# Side-chain changes in a minibinder against TsaE

The target is the bacterial tRNA threonylcarbamoyladenosine biosynthesis protein TsaE.

Target sequence: MQTVWISHSVEETLALAARFAERLRSGGAVALQGDLGSGKTCFAKGLISALSGVEPAEIPSPTFTLVEEYRGSAPIYHVDLYRMRDAREAEELAWDEILAPGAVALVEWPERMGKIIPYCQFRLSFSKEGEGVRRIALAERESEDVSR

Starting binder sequence: NAIAERLGFDLSDPRDREVLRLFEENATPEEERALLEILAIDDPEASAEAKRFLAEILLGGAGGSRSDRRRALYRALRRIRYLYREAQRRARQ

Structure prediction before any mutation:
């Protein structure tokens, strides 16, 4: 099942992210997919801000570091795989910690390491739909298994 | 050793020497430069905590494969970046 949101501004995107953050209070991994400028990073910063209290303007992009860490009630990992060079570099990110139960993982460009996508409880797809308008589609992993 | 000076490692202490050896063995030149830039921020509490994290994480991974040691180092560095960002944020308040 897929939920769709339409955002007309940065402020609306941040507000949507703040509301969605409530689903991540017990942890979870989110795949953020979409082209450059589609709103992925804005949404990710909105989530981090809602969960950690850090202002969005104070949240750096993890473009060169691949992963940045924040703390709210639980650890928050912001991952950006856009510049990842190879599988060896991906293995060095310590995914066992990033995807640990109770942690929040926000993964931009997850298709660069496609095997990560099945571990994400949520998948958000971002696209442009005209001047300043963004479409955000949420796909949730269906509950089939008990907790591991 | 500039990292040793900024974090207060004691080169006469075998434990501190082992931490520095593990860092040098596993860090890329880019990672070393990035850490030195972060450590230019003068915050004694963050510096002390960074030293403890570097030691605990690197020594904890010392018996592992090269891949294990790289993961340990990467984790330590991102934690140190977080510590210094928080120190700077507190200073602005």
């Amino acid at each position: 099942m897929q939920t769709v949101w339409i955002s007309h501004s940065v402020e609306e995107t941040l507000a949507l992210a703040a509301r969605f953050a409530e689903r991540l209070r017990s942890g979870g991994a989110v795949a953020l997919q979409g082209d450059l400028g589609s709103g992925k990073t804005c949404f990710a910063k909105g989530l981090i801000s809602a969960l950690s209290g850090v202002e969005p303007a104070e949240i750096p992009s993890p473009t060169f570091t691949l992963v940045e860490e924040y703390r709210g009630s639980a650890p928050i990992y912001h991952v950006d795989l856009y510049r990842m060079r190879d599988a060896r570099e991906a293995e060095e990110l310590a995914w066992d910690e990033i995807l640990a139960p109770g942690a929040v993982a926000l993964v931009e460009w997850p298709e660069r390491m496609g095997k990560i996508i099945p571990y994400c409880q949520f998948r958000l797809s971002f696209s442009k739909e005209g001047e300043g308008v963004r479409r955000i589609a949420l796909a949730e992993r269906e509950s089939e298994d008990v907790s591991r | 050793n500039a990292i040793a000076e900024r974090l207060g490692f004691d080169l006469s202490d075998p434990r501190d020497r082992e931490v520095l050896r593990l860092f040098e063995e596993n860090a890329t030149p880019e990672e070393e430069r990035a850490l030195l830039e972060i450590l230019a921020i003068d915050d004694p509490e963050a510096s002390a905590e960074a030293k403890r994290f570097l030691a605990e994480i690197l020594l904890g991974g010392a018996g592992g494969s090269r891949s294990d040691r790289r993961r340990a180092l990467y984790r330590a560095l991102r934690r140190i970046r977080y510590l210094y960002r928080e120190a700077q944020r507190r200073a602005r308040q």

All structures and effects on binding described here are computed rather than measured, and they may be mistaken.

## Helix 5 and the target's strands

The first candidate applies Y74F/R75M/Y82F to helix 5 of the starting binder, the initial template. Y74 hydrogen-bonds to the backbone of target T65 and V67, R75 forms a salt bridge with target E97, and Y82 lies against target E69, Y70 and R71. The combination is predicted to be severely damaging, and no reliable binding mode emerges. Removing the hydroxyls and a positive charge may cost polar interactions, although their separate effects are unknown.

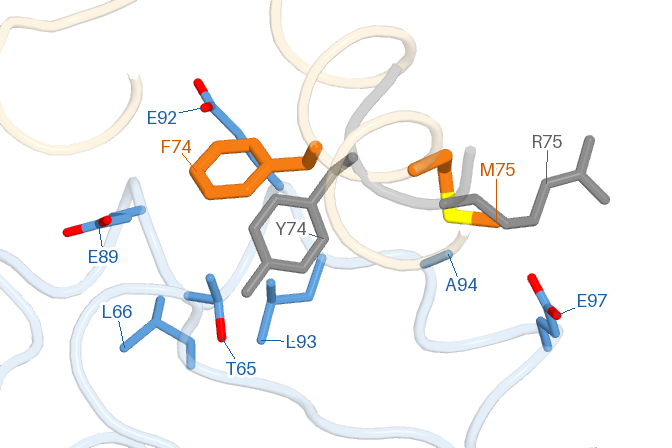
Y74F and R75M near target T65, L93 and E97, with old side chains in gray, new ones in orange and target residues in blue. Throughout, dashed lines are the polar contacts of just the one model drawn; some don't hold up in repeat predictions, and the text doesn't count them.

In the template, R81 touches target T65, hydrogen-bonds to the backbone of V67 and pairs with E68. With R81Q, predicted binding is much weaker and the binder's placement becomes uncertain. Glutamine can donate hydrogen bonds, but it is shorter and neutral, so it probably cannot serve both backbone and carboxylate.

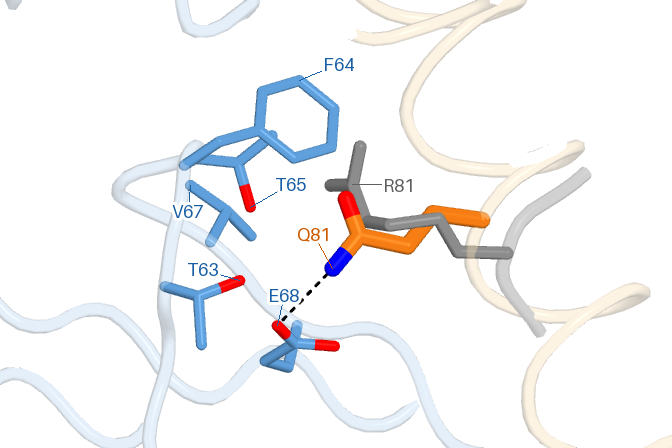
R81Q near target T65, V67 and E68.

R71Y/Y74L/R78L alters Y74 together with binder R71, which rests against target E91, E92 and A94, and R78. The latter contacts target V67, Y77 and I98, forms salt bridges with E69 and E97, and hydrogen-bonds to the L93 backbone. This candidate ranks far lower, without a dependable model of the complex. Leucine might suit the nonpolar neighbors, but none of the new residues offers charge to the glutamates.

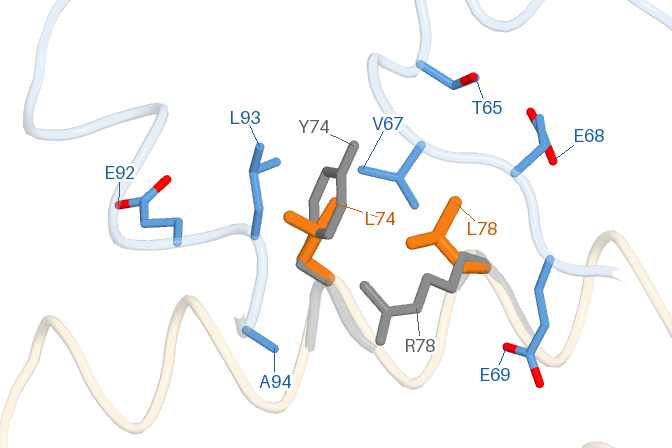
R78L and Y74L, laid onto the template's pose, near target V67, E69 and L93.

R85E reverses the charge of a residue that lies against target P60 and Y70, pairs with E68 and hydrogen-bonds to the E69 backbone. The change is predicted to be highly deleterious, leaving no convincing docked arrangement. The likely cause is that a salt bridge gives way to repulsion from E68.

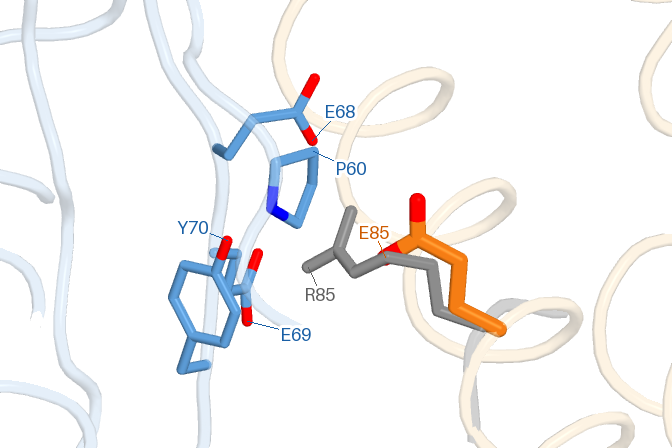
R85E, laid onto the template's pose, near target P60, E68, E69 and Y70.

## The patch around target E92

The next candidate tests R71Y alone, at the binder position facing target E91, E92 and A94. It ranks far lower and cannot be placed reliably, so this change suffices for a large predicted loss without the accompanying leucines. A rigid, neutral ring seems poorly suited to this acidic patch.

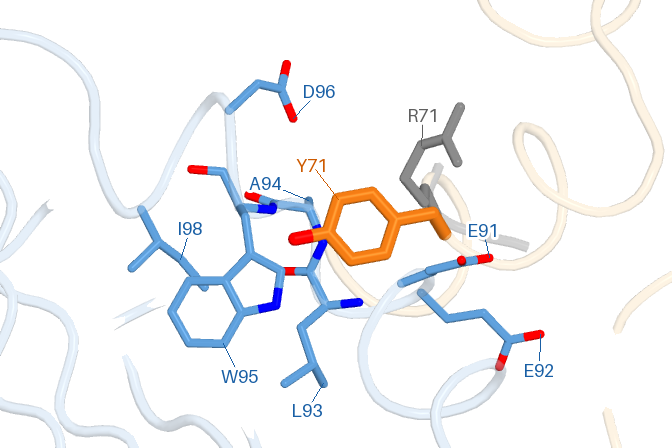
R71Y, laid onto the template's pose, near target E91, E92 and A94.

E18R/R71K/Y74K changes the same arginine, the tyrosine that touches target T65, V67 and L93, and a helix 2 glutamate with no persistent target contact. Together the changes are predicted to be advantageous, and this candidate becomes the template. K71 still touches target E92 and A94, K74 trades the tyrosine's contacts for E92, and R18 stays clear of the target. Binder R78 loses its salt bridge to target E69. Greater positive charge plausibly complements the acidic surface, but no single change can be credited.

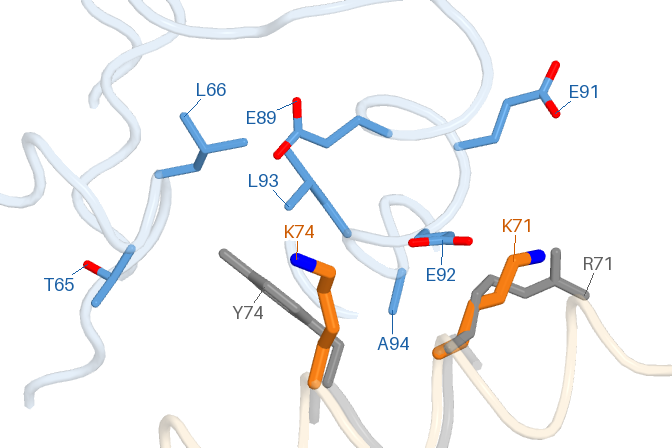
Y74K and R71K near target T65, E91, E92 and A94.

## Contacts with target E58, E68 and E69

R79L/R89Y/R92K affects R79, now paired with target E69 and E97 despite the nearby positive charge of target R71; R89, which touches target V54 and E58; and R92, paired with E58. Predicted binding is much weaker. L79 only grazes the target, Y89 loses V54, and K92 keeps its salt bridge. Binder R78 regains E69 but loses I98 and the L93 backbone bond. The missing charge at position 79 is a plausible contributor.

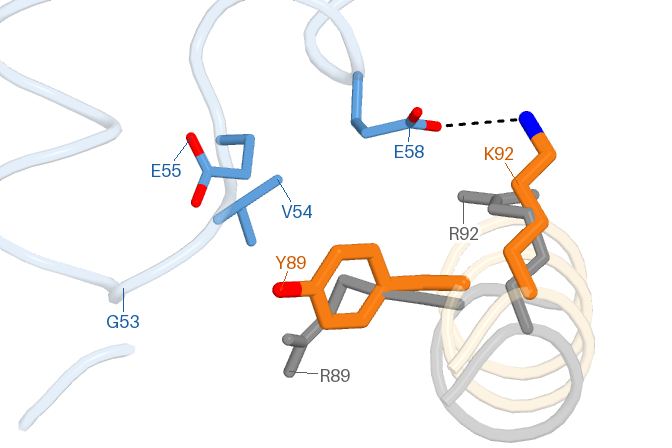
R89Y and R92K near target V54 and E58.

R70K/K71M/R85Q replaces binder R70, which forms a salt bridge with target E92, its neighbor K71, and the arginine that engages target E68. The set is predicted to be very harmful, and no trustworthy complex results. Neutralizing positions 71 and 85 probably reduces attraction to the glutamates, while the effect of lysine at 70 cannot be separated.

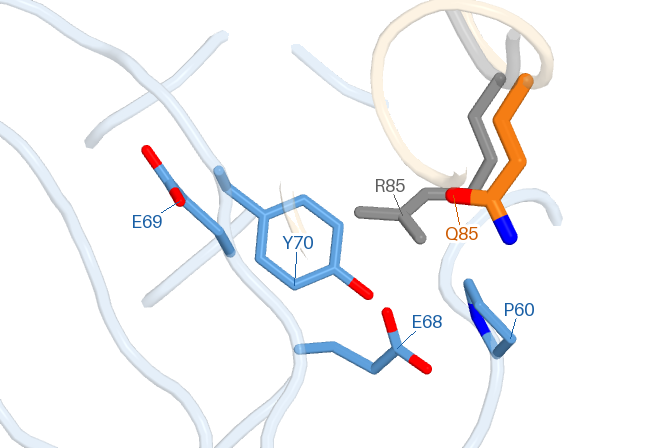
R85Q, laid onto the template's pose, near target P60, E68, E69 and Y70.

R79M changes only the arginine that bridges target E69 and E97. The candidate ranks far lower. Like leucine, methionine merely brushes target E69 and R71, and binder R78 again gains E69 while losing I98; binder Y82 also loses E69. The salt bridges of R79 appear to outweigh any repulsion from target R71, and may help keep R78 in position.

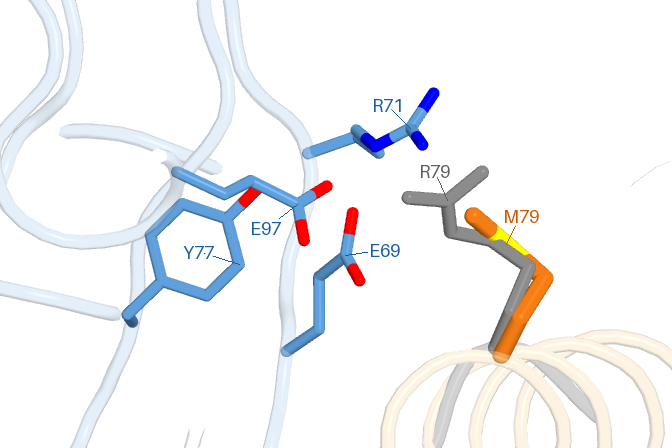
R79M near target E69, R71, Y77 and E97.

## Helix 4 and the partners of target E92 and E97

F53A shortens a helix 4 residue that makes no lasting contact with the target. It is predicted to be beneficial and joins E18R/R71K/Y74K in the template. A53 does not engage the target either, so contacts do not explain the gain; an effect on the binder's own fold is possible.

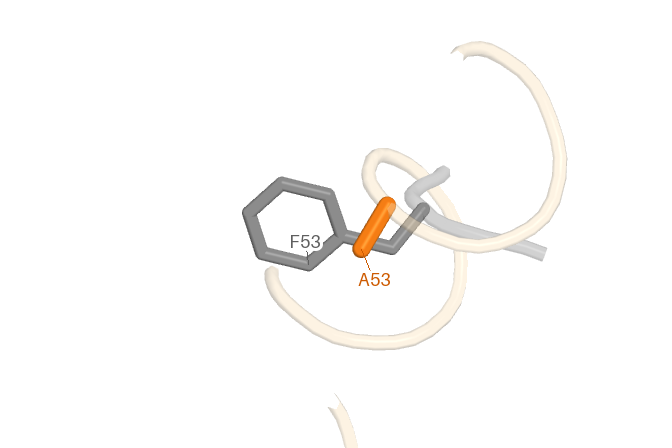
F53A, with no target residue close enough to be drawn.

Binder R70 lies against target E92 and pairs with its carboxylate. When R70S is introduced, predicted binding is much weaker. Serine still hydrogen-bonds to E92, which suggests that a small neutral donor cannot replace a long, charged partner here.

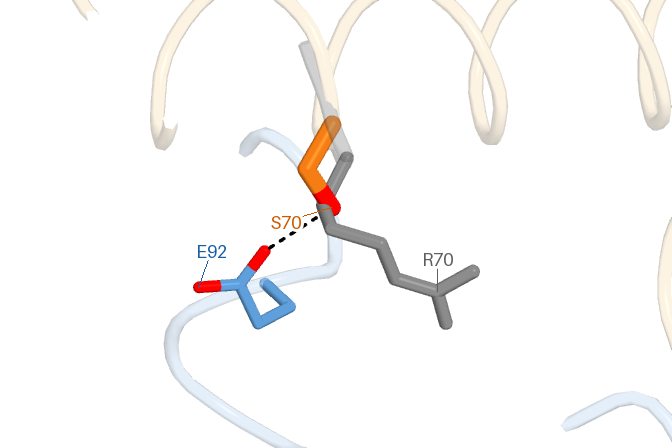
R70S beside target E92.

K71L/R75Y/Y82F alters K71, next to target E92 and A94; R75, which touches A94 and pairs with E97; and Y82, over target E69, Y70 and R71. The combination is predicted to be strongly deleterious, and the binder's position is unresolved. Lost positive charge near the glutamates is a likely factor, and the role of the Y82 hydroxyl remains open.

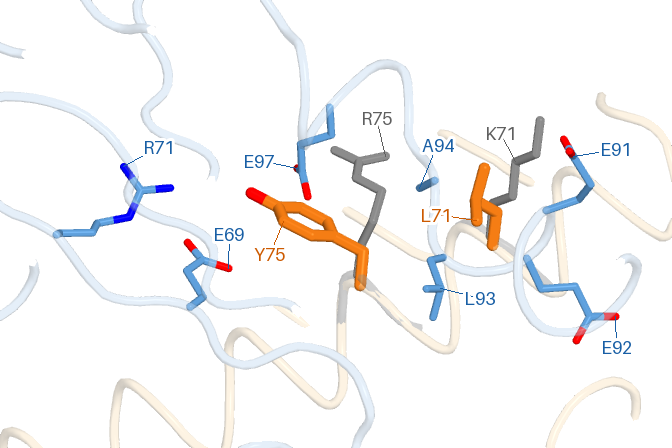
R75Y and K71L, laid onto the template's pose, near target E92, A94 and E97.

## Arginines along helix 5

R81H places a ring at the position that engages target T65, the V67 backbone and E68. This candidate ranks lower, though the loss is smaller than glutamine's was in its own template. H81 makes only faint contact with T65 and E68. Both results suggest a need for arginine's reach and charge.

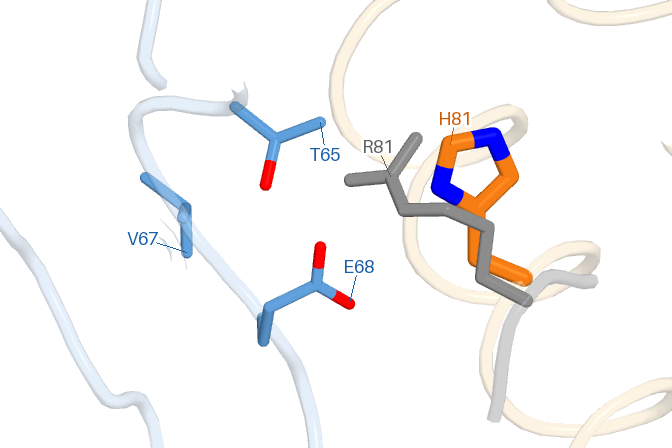
R81H near target T65, V67 and E68.

R81A/R85P/R92K replaces the arginines paired with target E68 and the one paired with E58. It is predicted to be severely damaging and yields no credible binding mode. Neither alanine nor proline can form a salt bridge, and proline may also distort the helix.

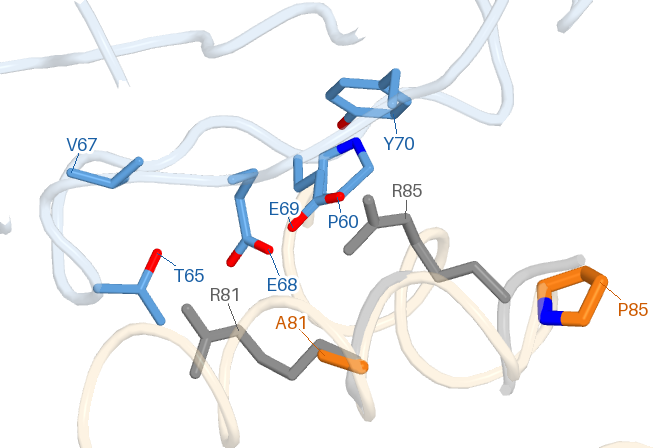
R85P and R81A, laid onto the template's pose, near target V67, E68 and Y70.

In R70T/R78I/R92E, the original arginines pair with target E92, E97 and E58, respectively, and R78 also reaches V67, Y77, I98 and the L93 backbone. Predicted binding is far weaker, with the docking left uncertain. Salt bridges are removed along the helix, and the new glutamate may repel target E58.

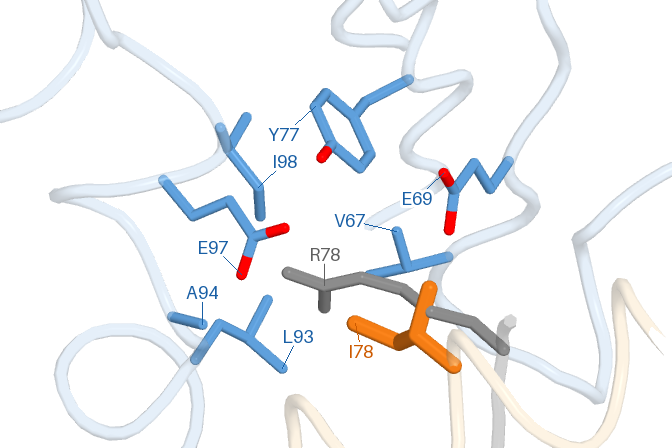
R78I near target V67, Y77, L93, E97 and I98.

R89H changes the residue lying against target V54 and E58. It is predicted to be harmful, though less so than most changes so far. Histidine gains a hydrogen bond to E58 but, like tyrosine earlier, loses V54. A long, flexible cation may span this loop region better than a ring.

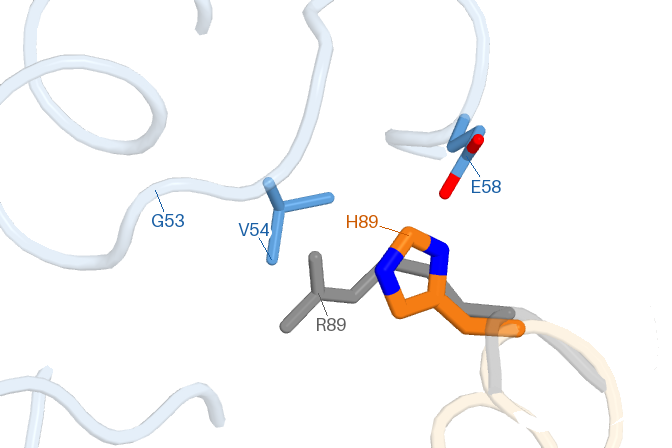
R89H near target G53, V54 and E58.

R78W puts a large aromatic group in place of the arginine that touches target V67, Y77 and I98 and bonds to L93 and E97. It ranks far lower, with no reliable placement. As with leucine and isoleucine, hydrophobic character apparently cannot make up for arginine's polar tip.

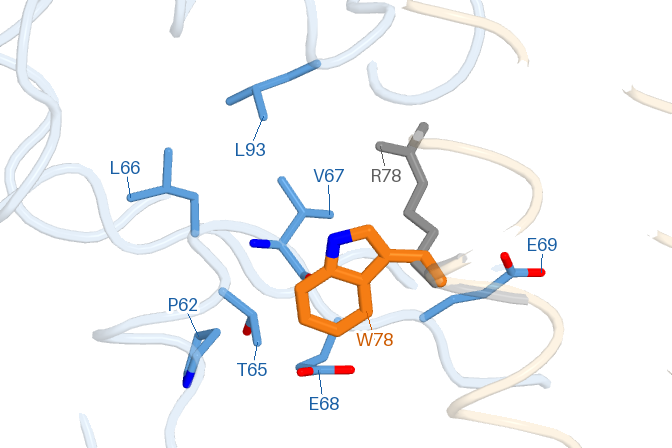
R78W, laid onto the template's pose, near target V67, E69 and L93.

R70K/R78K/R85F replaces the arginines paired with target E92, E97 and E68. The set is predicted to be highly damaging, and the modelled complex is unconvincing. Phenylalanine cannot make the polar bonds of R85, and lysine has fewer donors than arginine, but the individual contributions are unresolved.

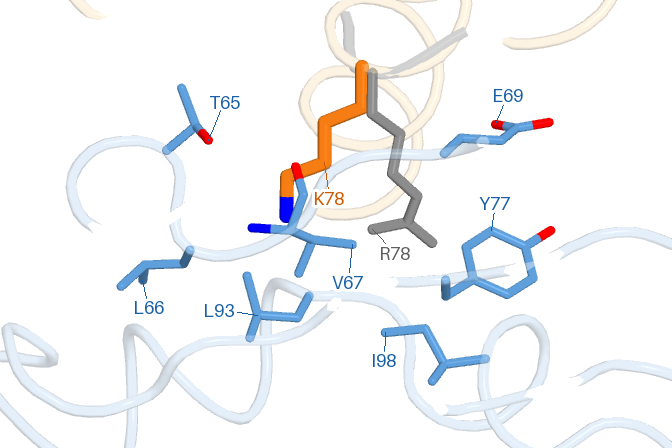
R78K, laid onto the template's pose, near target V67, Y77, L93 and I98.

## The interface as a whole

The best design carries E18R/F53A/R71K/Y74K. It ranks far higher than the starting binder, and its interface is predicted with confidence.

Final binder sequence: NAIAERLGFDLSDPRDRRVLRLFEENATPEEERALLEILAIDDPEASAEAKRALAEILLGGAGGSRSDRRKALKRALRRIRYLYREAQRRARQ

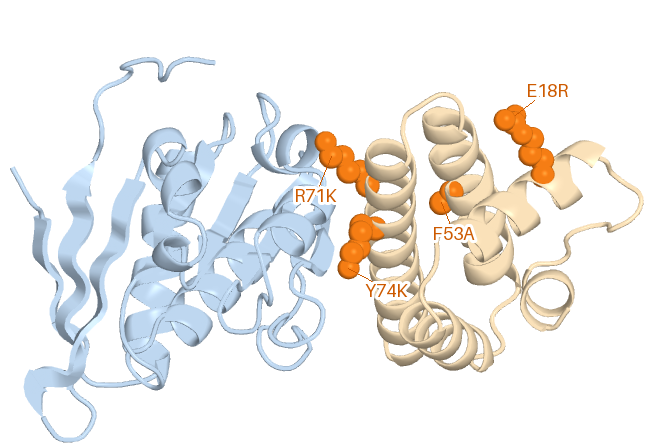
The final complex, with the target in pale blue, the binder in pale orange and side chains that differ from the start as orange spheres.

The predictions favor a helix presenting long, positively charged side chains to the target's glutamates. Single changes support arginine at binder position 70 for target E92, 78 for E97 and the surface around V67, Y77 and I98, 79 for E69, 81 and 85 for E68, and 89 for V54 and E58. Arginines 78, 81 and 85 also hydrogen-bond to the target backbone.

Evidence for binder R75, Y82 and R92, and for lysines at 71 and 74 beside target E92, comes only from combined changes. Away from the interface, alanine is favored over phenylalanine at binder position 53. The predictions argue against shortening or neutralizing the interface arginines, replacing them with hydrophobic or aromatic groups, or placing an acidic residue opposite target E68.